The starting design was an 83-residue minibinder against a CpXC domain-containing protein from Eubacteriales. All structures and binding outcomes described here were predicted computationally, not measured.

Target sequence: MRVYCRCGNMLTNQLDPNDTEYYVYSDREWCEIQKNEYIHVLDIPYPRYNVWHCEKCGRITLFDDSYNLVKVYKPEE

Starting design: SNIIRAEARSGDHVVIVEHDKRTGEYAIFVGPADDPSRARLLMRFHASELWKARKALRKRAFDPEHRAALDGLQALRKAEKAQ

Two binder helices and their connecting loop formed the interface. Binder L50, W51 and L73 gathered around target V41 and L42, while binder R77 and K81 formed salt bridges with the adjacent target D43. The first of these helices also reached target D16 and Y46, and the loop rested against target Y67.

## Round 1: L73M

L73M placed a flexible methionine in the second helix, where leucine had packed against target L42. The mutation seemed to diminish predicted affinity. Methionine still touched L42, so the branched shape of leucine may simply have fitted better.

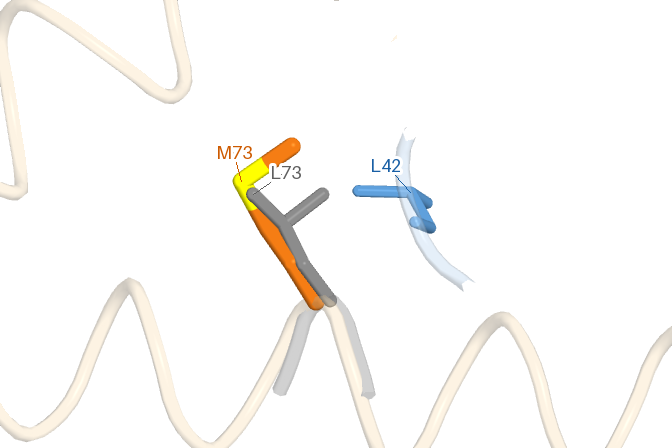
L73M beside target L42, with the old side chain gray, the new one orange and target residues blue. Throughout, dashed lines are the polar contacts of just the one model drawn; the description keeps to bonds found in a majority of the models.

## Round 2: R67N

R67N shortened a second-helix arginine that lay against target D65, pairing with its charge and hydrogen-bonding to its backbone. It appeared to have no effect on modelled binding and was not kept. Asparagine made no lasting contact, suggesting that those interactions were dispensable in this design.

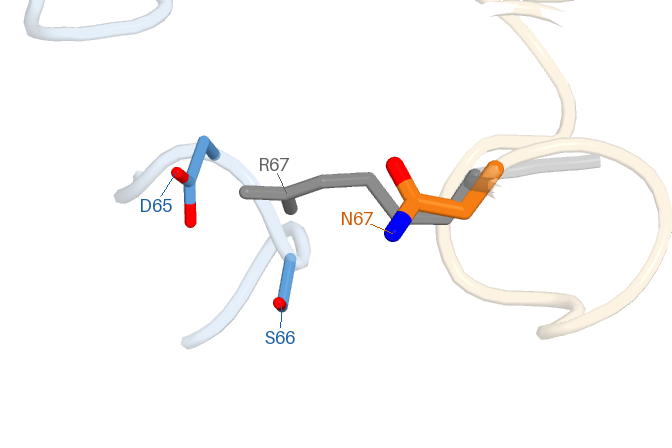
R67N with target D65 and S66.

## Round 3: R77Y

Binder R77, in the second helix, lay against target H40 and L42 and formed a salt bridge with D43. R77Y made predicted binding weaker. Tyrosine touched all three and hydrogen-bonded to D43, but a neutral hydroxyl was probably a poor substitute for the positive charge.

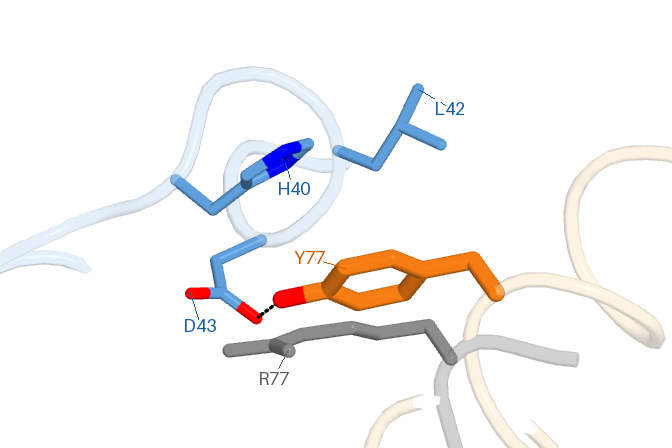
R77Y with target H40, L42 and D43.

## Round 4: R67P

R67P replaced the arginine facing target D65 with proline. Computed binding worsened sharply, and the variant could not be placed reliably on the target. Since asparagine had been tolerated, the likelier cause was proline's rigid backbone disturbing the second helix.

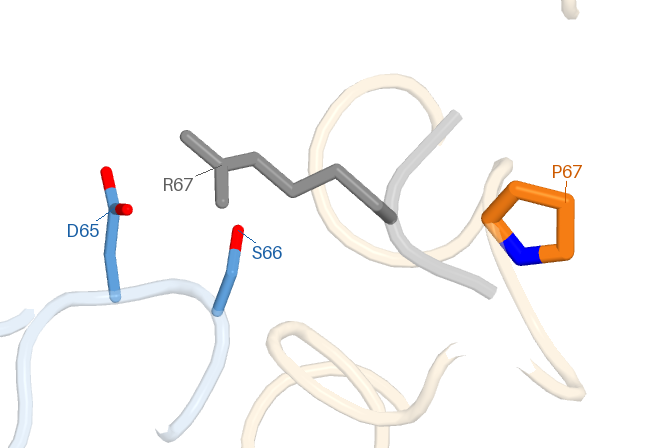
R67P laid onto the earlier design's pose, near target D65 and S66.

## Round 5: L50M

L50M altered a first-helix leucine that contacted target V41 and L42. The variant's predicted affinity decreased. Methionine retained both partners, but binder F62 lost contact with target Y67, hinting that the longer side chain shifted how the binder sat.

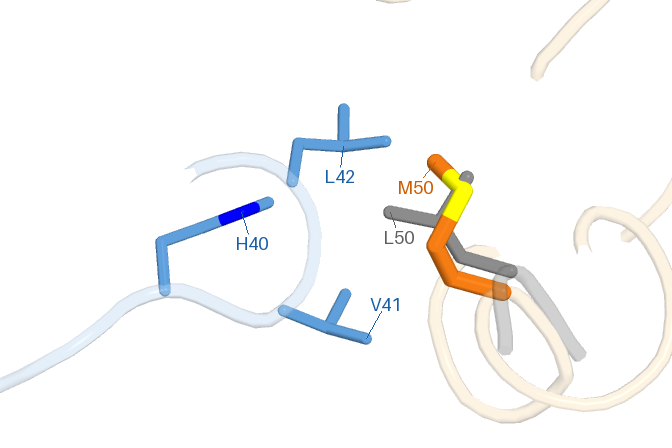
L50M with target H40, V41 and L42.

## Round 6: R58Y

Binder R58, in the first helix, leaned on target Y46 and hydrogen-bonded to N50. R58Y seemed to leave predicted affinity intact and was not adopted. Tyrosine preserved both interactions and reached target Y23 and P47, with a backbone hydrogen bond to Y67. These additions brought no evident benefit.

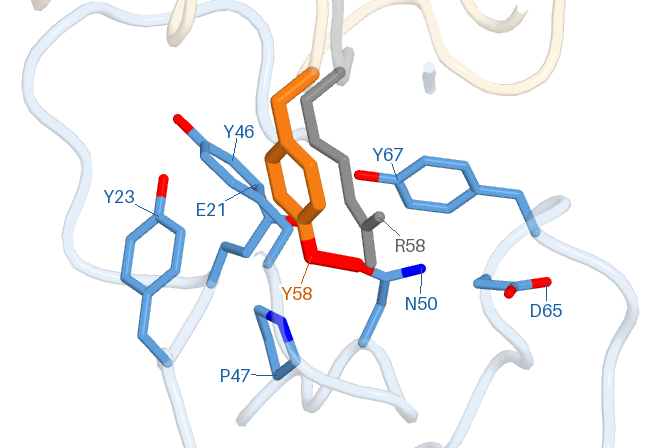
R58Y among target Y23, Y46, P47, N50 and Y67.

## Round 7: R77Q

R77Q substituted a shorter, neutral side chain for the arginine spanning target H40, L42 and D43. It appeared to impair modelled binding severely, leaving no dependable bound arrangement. Together with R77Y, this suggested a need for positive charge, and perhaps for enough bulk to cover H40 and L42.

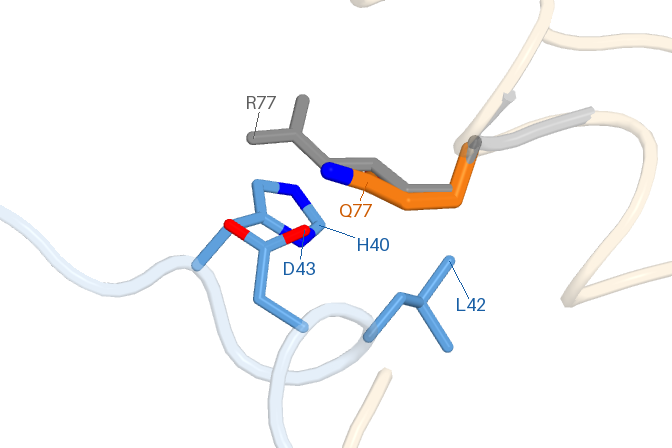
R77Q laid onto the earlier design's pose, near target H40, L42 and D43.

## Round 8: R58W

R58W put tryptophan where arginine had met target Y46 and N50. It made predicted binding stronger, and the variant replaced the starting design as the incumbent. Tryptophan lay against target Y23, P45, Y46 and P47, with backbone hydrogen bonds to Y46 and Y67, and binder A61 gained contact with Y46. The indole plausibly suited this patch of tyrosine and proline rings.

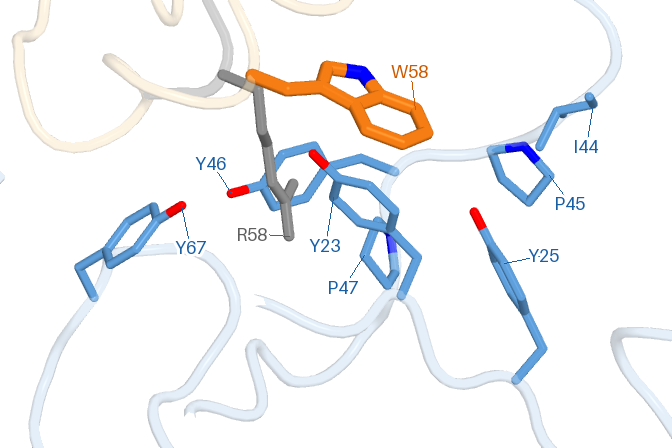
R58W among target Y23, P45, Y46, P47 and Y67.

## Round 9: W58M

W58M exchanged the indole covering target Y23, P45, Y46 and P47 for a slender thioether. Computed binding held, and the incumbent kept W58. Methionine touched only Y23 and Y46, so broad coverage alone did not explain tryptophan's advantage over arginine.

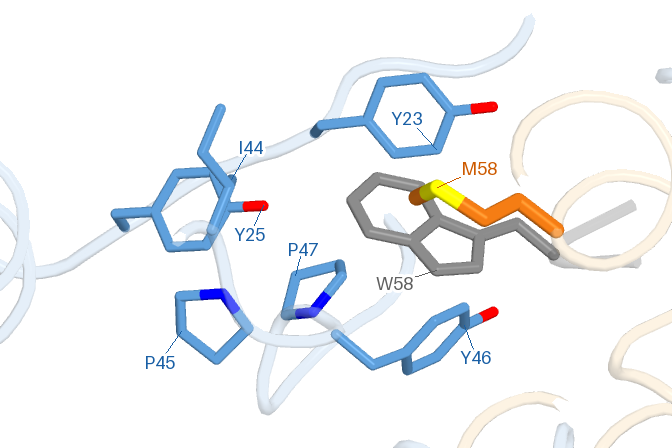
W58M with target Y23, P45, Y46 and P47.

## Round 10: F62Q

In the incumbent, loop residue F62 rested on target M1 and Y67. The F62Q variant's predicted affinity decreased. Glutamine reached only Y67, and binder L70 lost contact with target Y46. A polar amide probably could not replace the ring's hydrophobic surface.

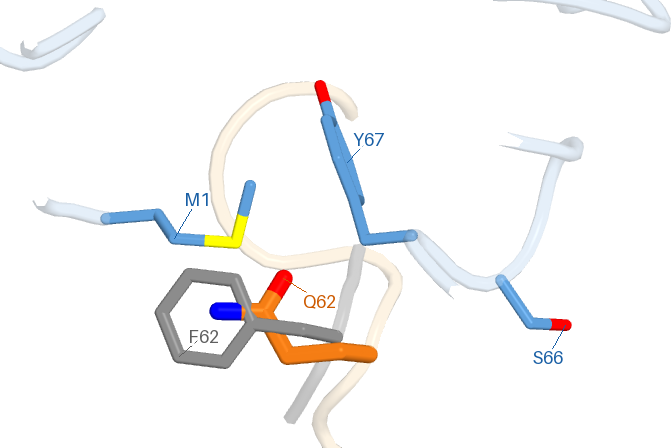
F62Q with target M1, S66 and Y67.

## Round 11: R67N

R67N was tested again, now alongside W58, where the arginine's only steady contact was a hydrogen bond to the target D65 backbone. It seemed to diminish predicted affinity. Asparagine merely grazed D65, although binder W51 gained contact with target V41. The contacts did not explain why the same mutation had been tolerated earlier.

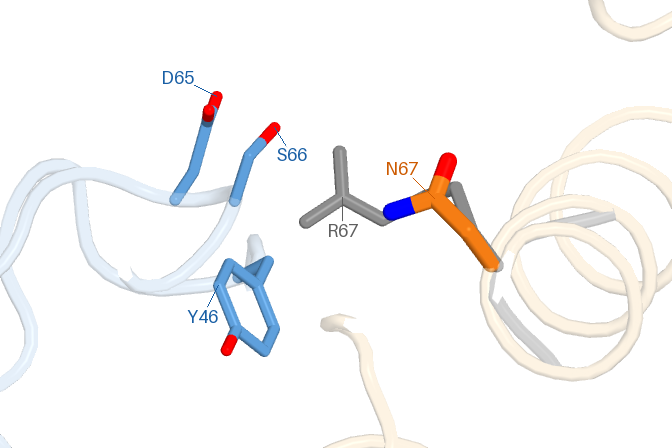
R67N with target Y46, D65 and S66.

## Round 12: K55R

K55R conserved the charge of a first-helix lysine paired with target D16. It appeared to improve modelled binding and joined W58 in the incumbent. The salt bridge persisted, and binder W58, K59 and R67 gained interactions with target Y23, Q14 and Y46, respectively. W58 lost its backbone hydrogen bonds, and binder L50 left target V41. Arginine's longer reach may have let the helix settle more favorably.

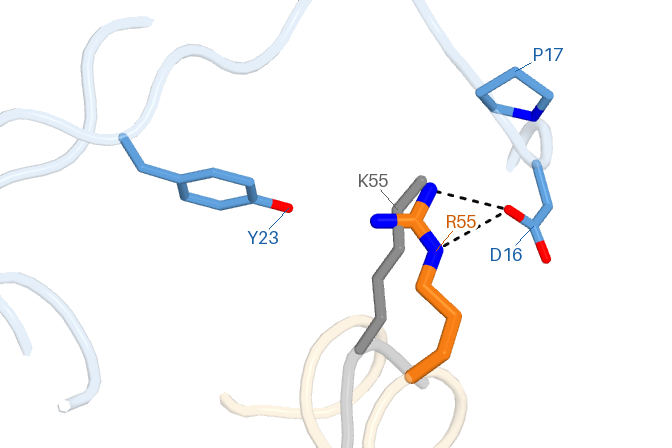
K55R with target D16, P17 and Y23.

## Round 13: W58H

W58H introduced a smaller, more polar ring where tryptophan had hydrogen-bonded to target Y23 and covered it along with P45, Y46 and P47. It made predicted binding stronger and was carried forward with R55. Histidine stayed against Y46 and hydrogen-bonded to target E21, N50 and Y67, while binder L50 regained target V41. A compact ring able to donate and accept hydrogen bonds probably matched this partly polar site.

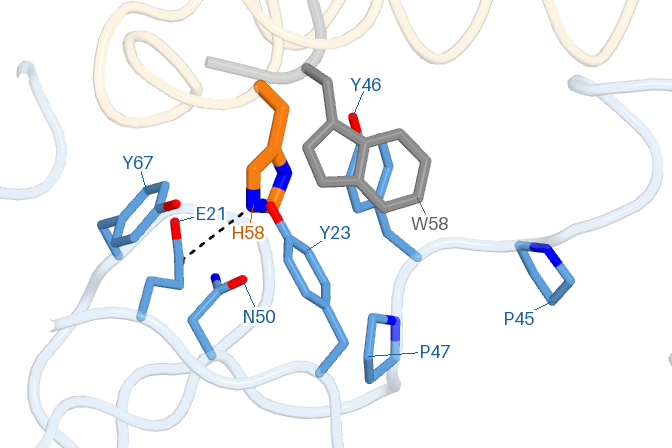
W58H among target E21, Y23, Y46, N50 and Y67.

## Round 14: R60N

R60N changed a first-helix arginine with no stable target partner. Computed binding held, and the incumbent stood. Asparagine only brushed target Q14, consistent with a peripheral position. Binder H58 gained packing against target E21 and lost its hydrogen bond to N50, without apparent net cost.

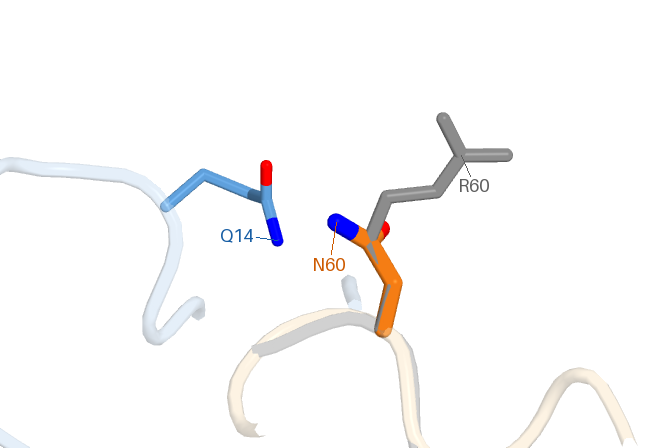
R60N near target Q14.

## Round 15: H66A

H66A trimmed a second-helix histidine that made no persistent target contact. The variant's predicted affinity was maintained, and the mutation was not retained. Alanine likewise stayed clear of the target, suggesting that this side chain contributed little.

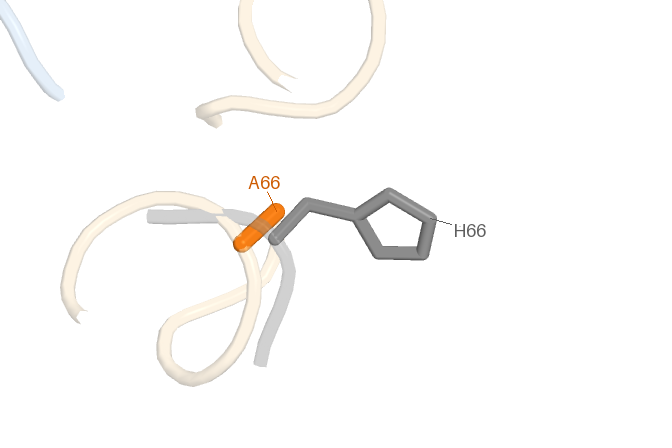
H66A, with no target residue close enough to be drawn.

## Round 16: L73F

L73F placed an aromatic ring where leucine had met target L42. It seemed to diminish predicted affinity greatly. Phenylalanine found no stable contact, and binder L50 lost target V41. The ring was probably too bulky, which, like L73M, pointed to a preference for leucine's shape.

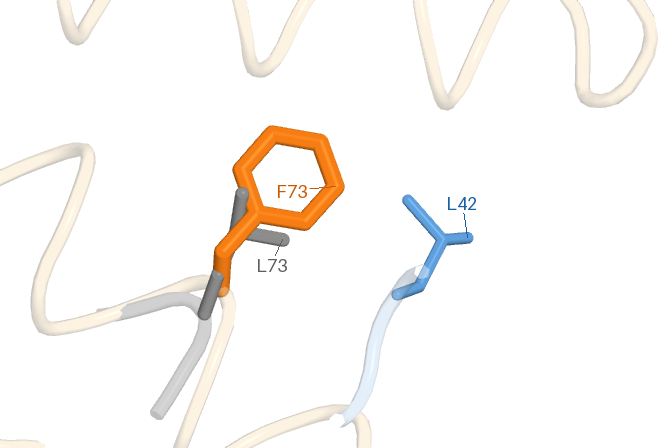
L73F beside target L42.

## Round 17: H58Q

H58Q replaced the ring that touched target Y46 and bonded to E21, N50 and Y67 with a flexible amide. It appeared to impair modelled binding. Glutamine contacted target Y23 and Y46 but formed none of those hydrogen bonds, and binder A61 lost target Y67. Histidine's geometry therefore seemed to matter beyond its polarity.

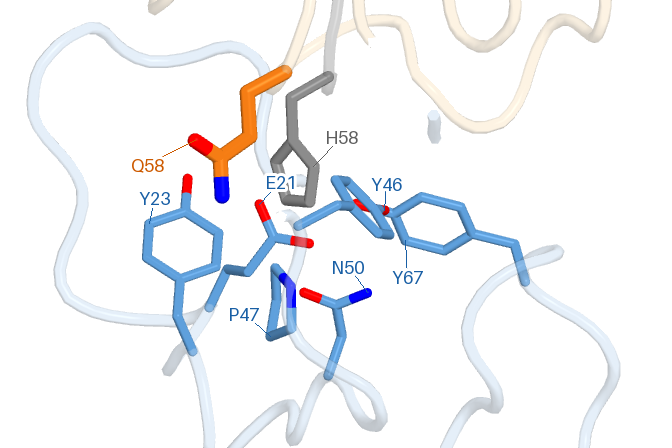
H58Q among target E21, Y23, Y46, N50 and Y67.

## Round 18: L50T

L50T substituted a small, polar residue for the leucine against target V41 and L42. It made predicted binding weaker. Both contacts remained, so the cause was uncertain, although threonine offers less hydrophobic surface and is less suited to helices.

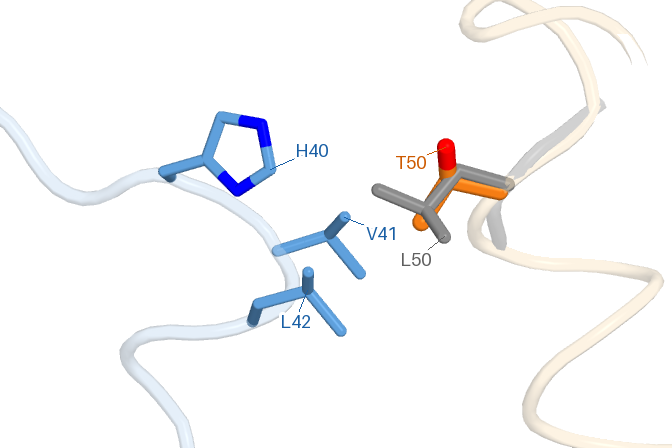
L50T with target H40, V41 and L42.

## Round 19: A61E

A61E added length and negative charge to a loop alanine resting on target Y67. Computed binding worsened markedly. Glutamate still touched Y67, so the contacts gave no clear explanation. Crowding, or repulsion from nearby target D65, may have been responsible.

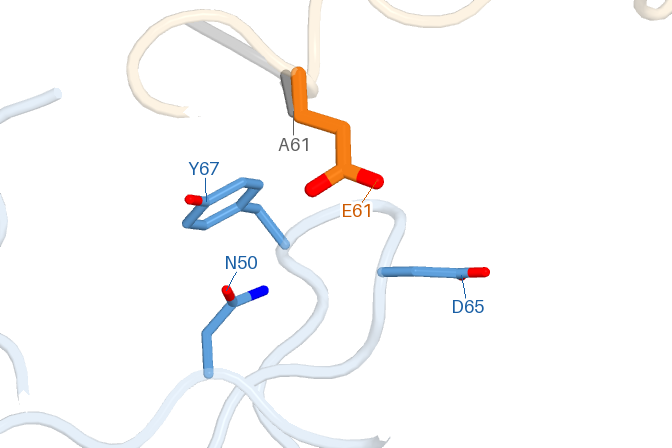
A61E with target N50, D65 and Y67.

## The final design and the target's preferences

The best design was the incumbent from round 13, carrying K55R/R58H relative to the start. Its predicted binding was far better than that of the starting design, and its interface was modelled with confidence.

Final design: SNIIRAEARSGDHVVIVEHDKRTGEYAIFVGPADDPSRARLLMRFHASELWKARRALHKRAFDPEHRAALDGLQALRKAEKAQ

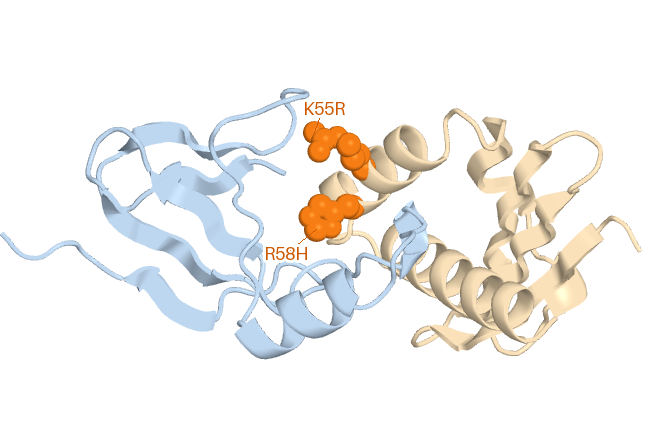
The final complex, with the target pale blue, the binder pale orange and the K55R/R58H side chains as orange spheres.

The predictions favored leucine at binder positions 50 and 73, against the hydrophobic target pair V41 and L42. They favored arginine at 55 and 77, opposite target D16 and D43, and less consistently at 67, beside target D65. Position 58 accepted varied side chains but did best with histidine, which combined packing against target Y46 with hydrogen bonds to E21, N50 and Y67. In the loop, a small A61 and an aromatic F62 suited target Y67. Binder R54, K59 and Q74 hydrogen-bonded to the target backbone and K81 paired with target D43, but their importance was not tested.

The predictions disfavored reshaping either leucine, neutralizing position 77, and introducing proline at 67, glutamate at 61, or glutamine at 58 or 62.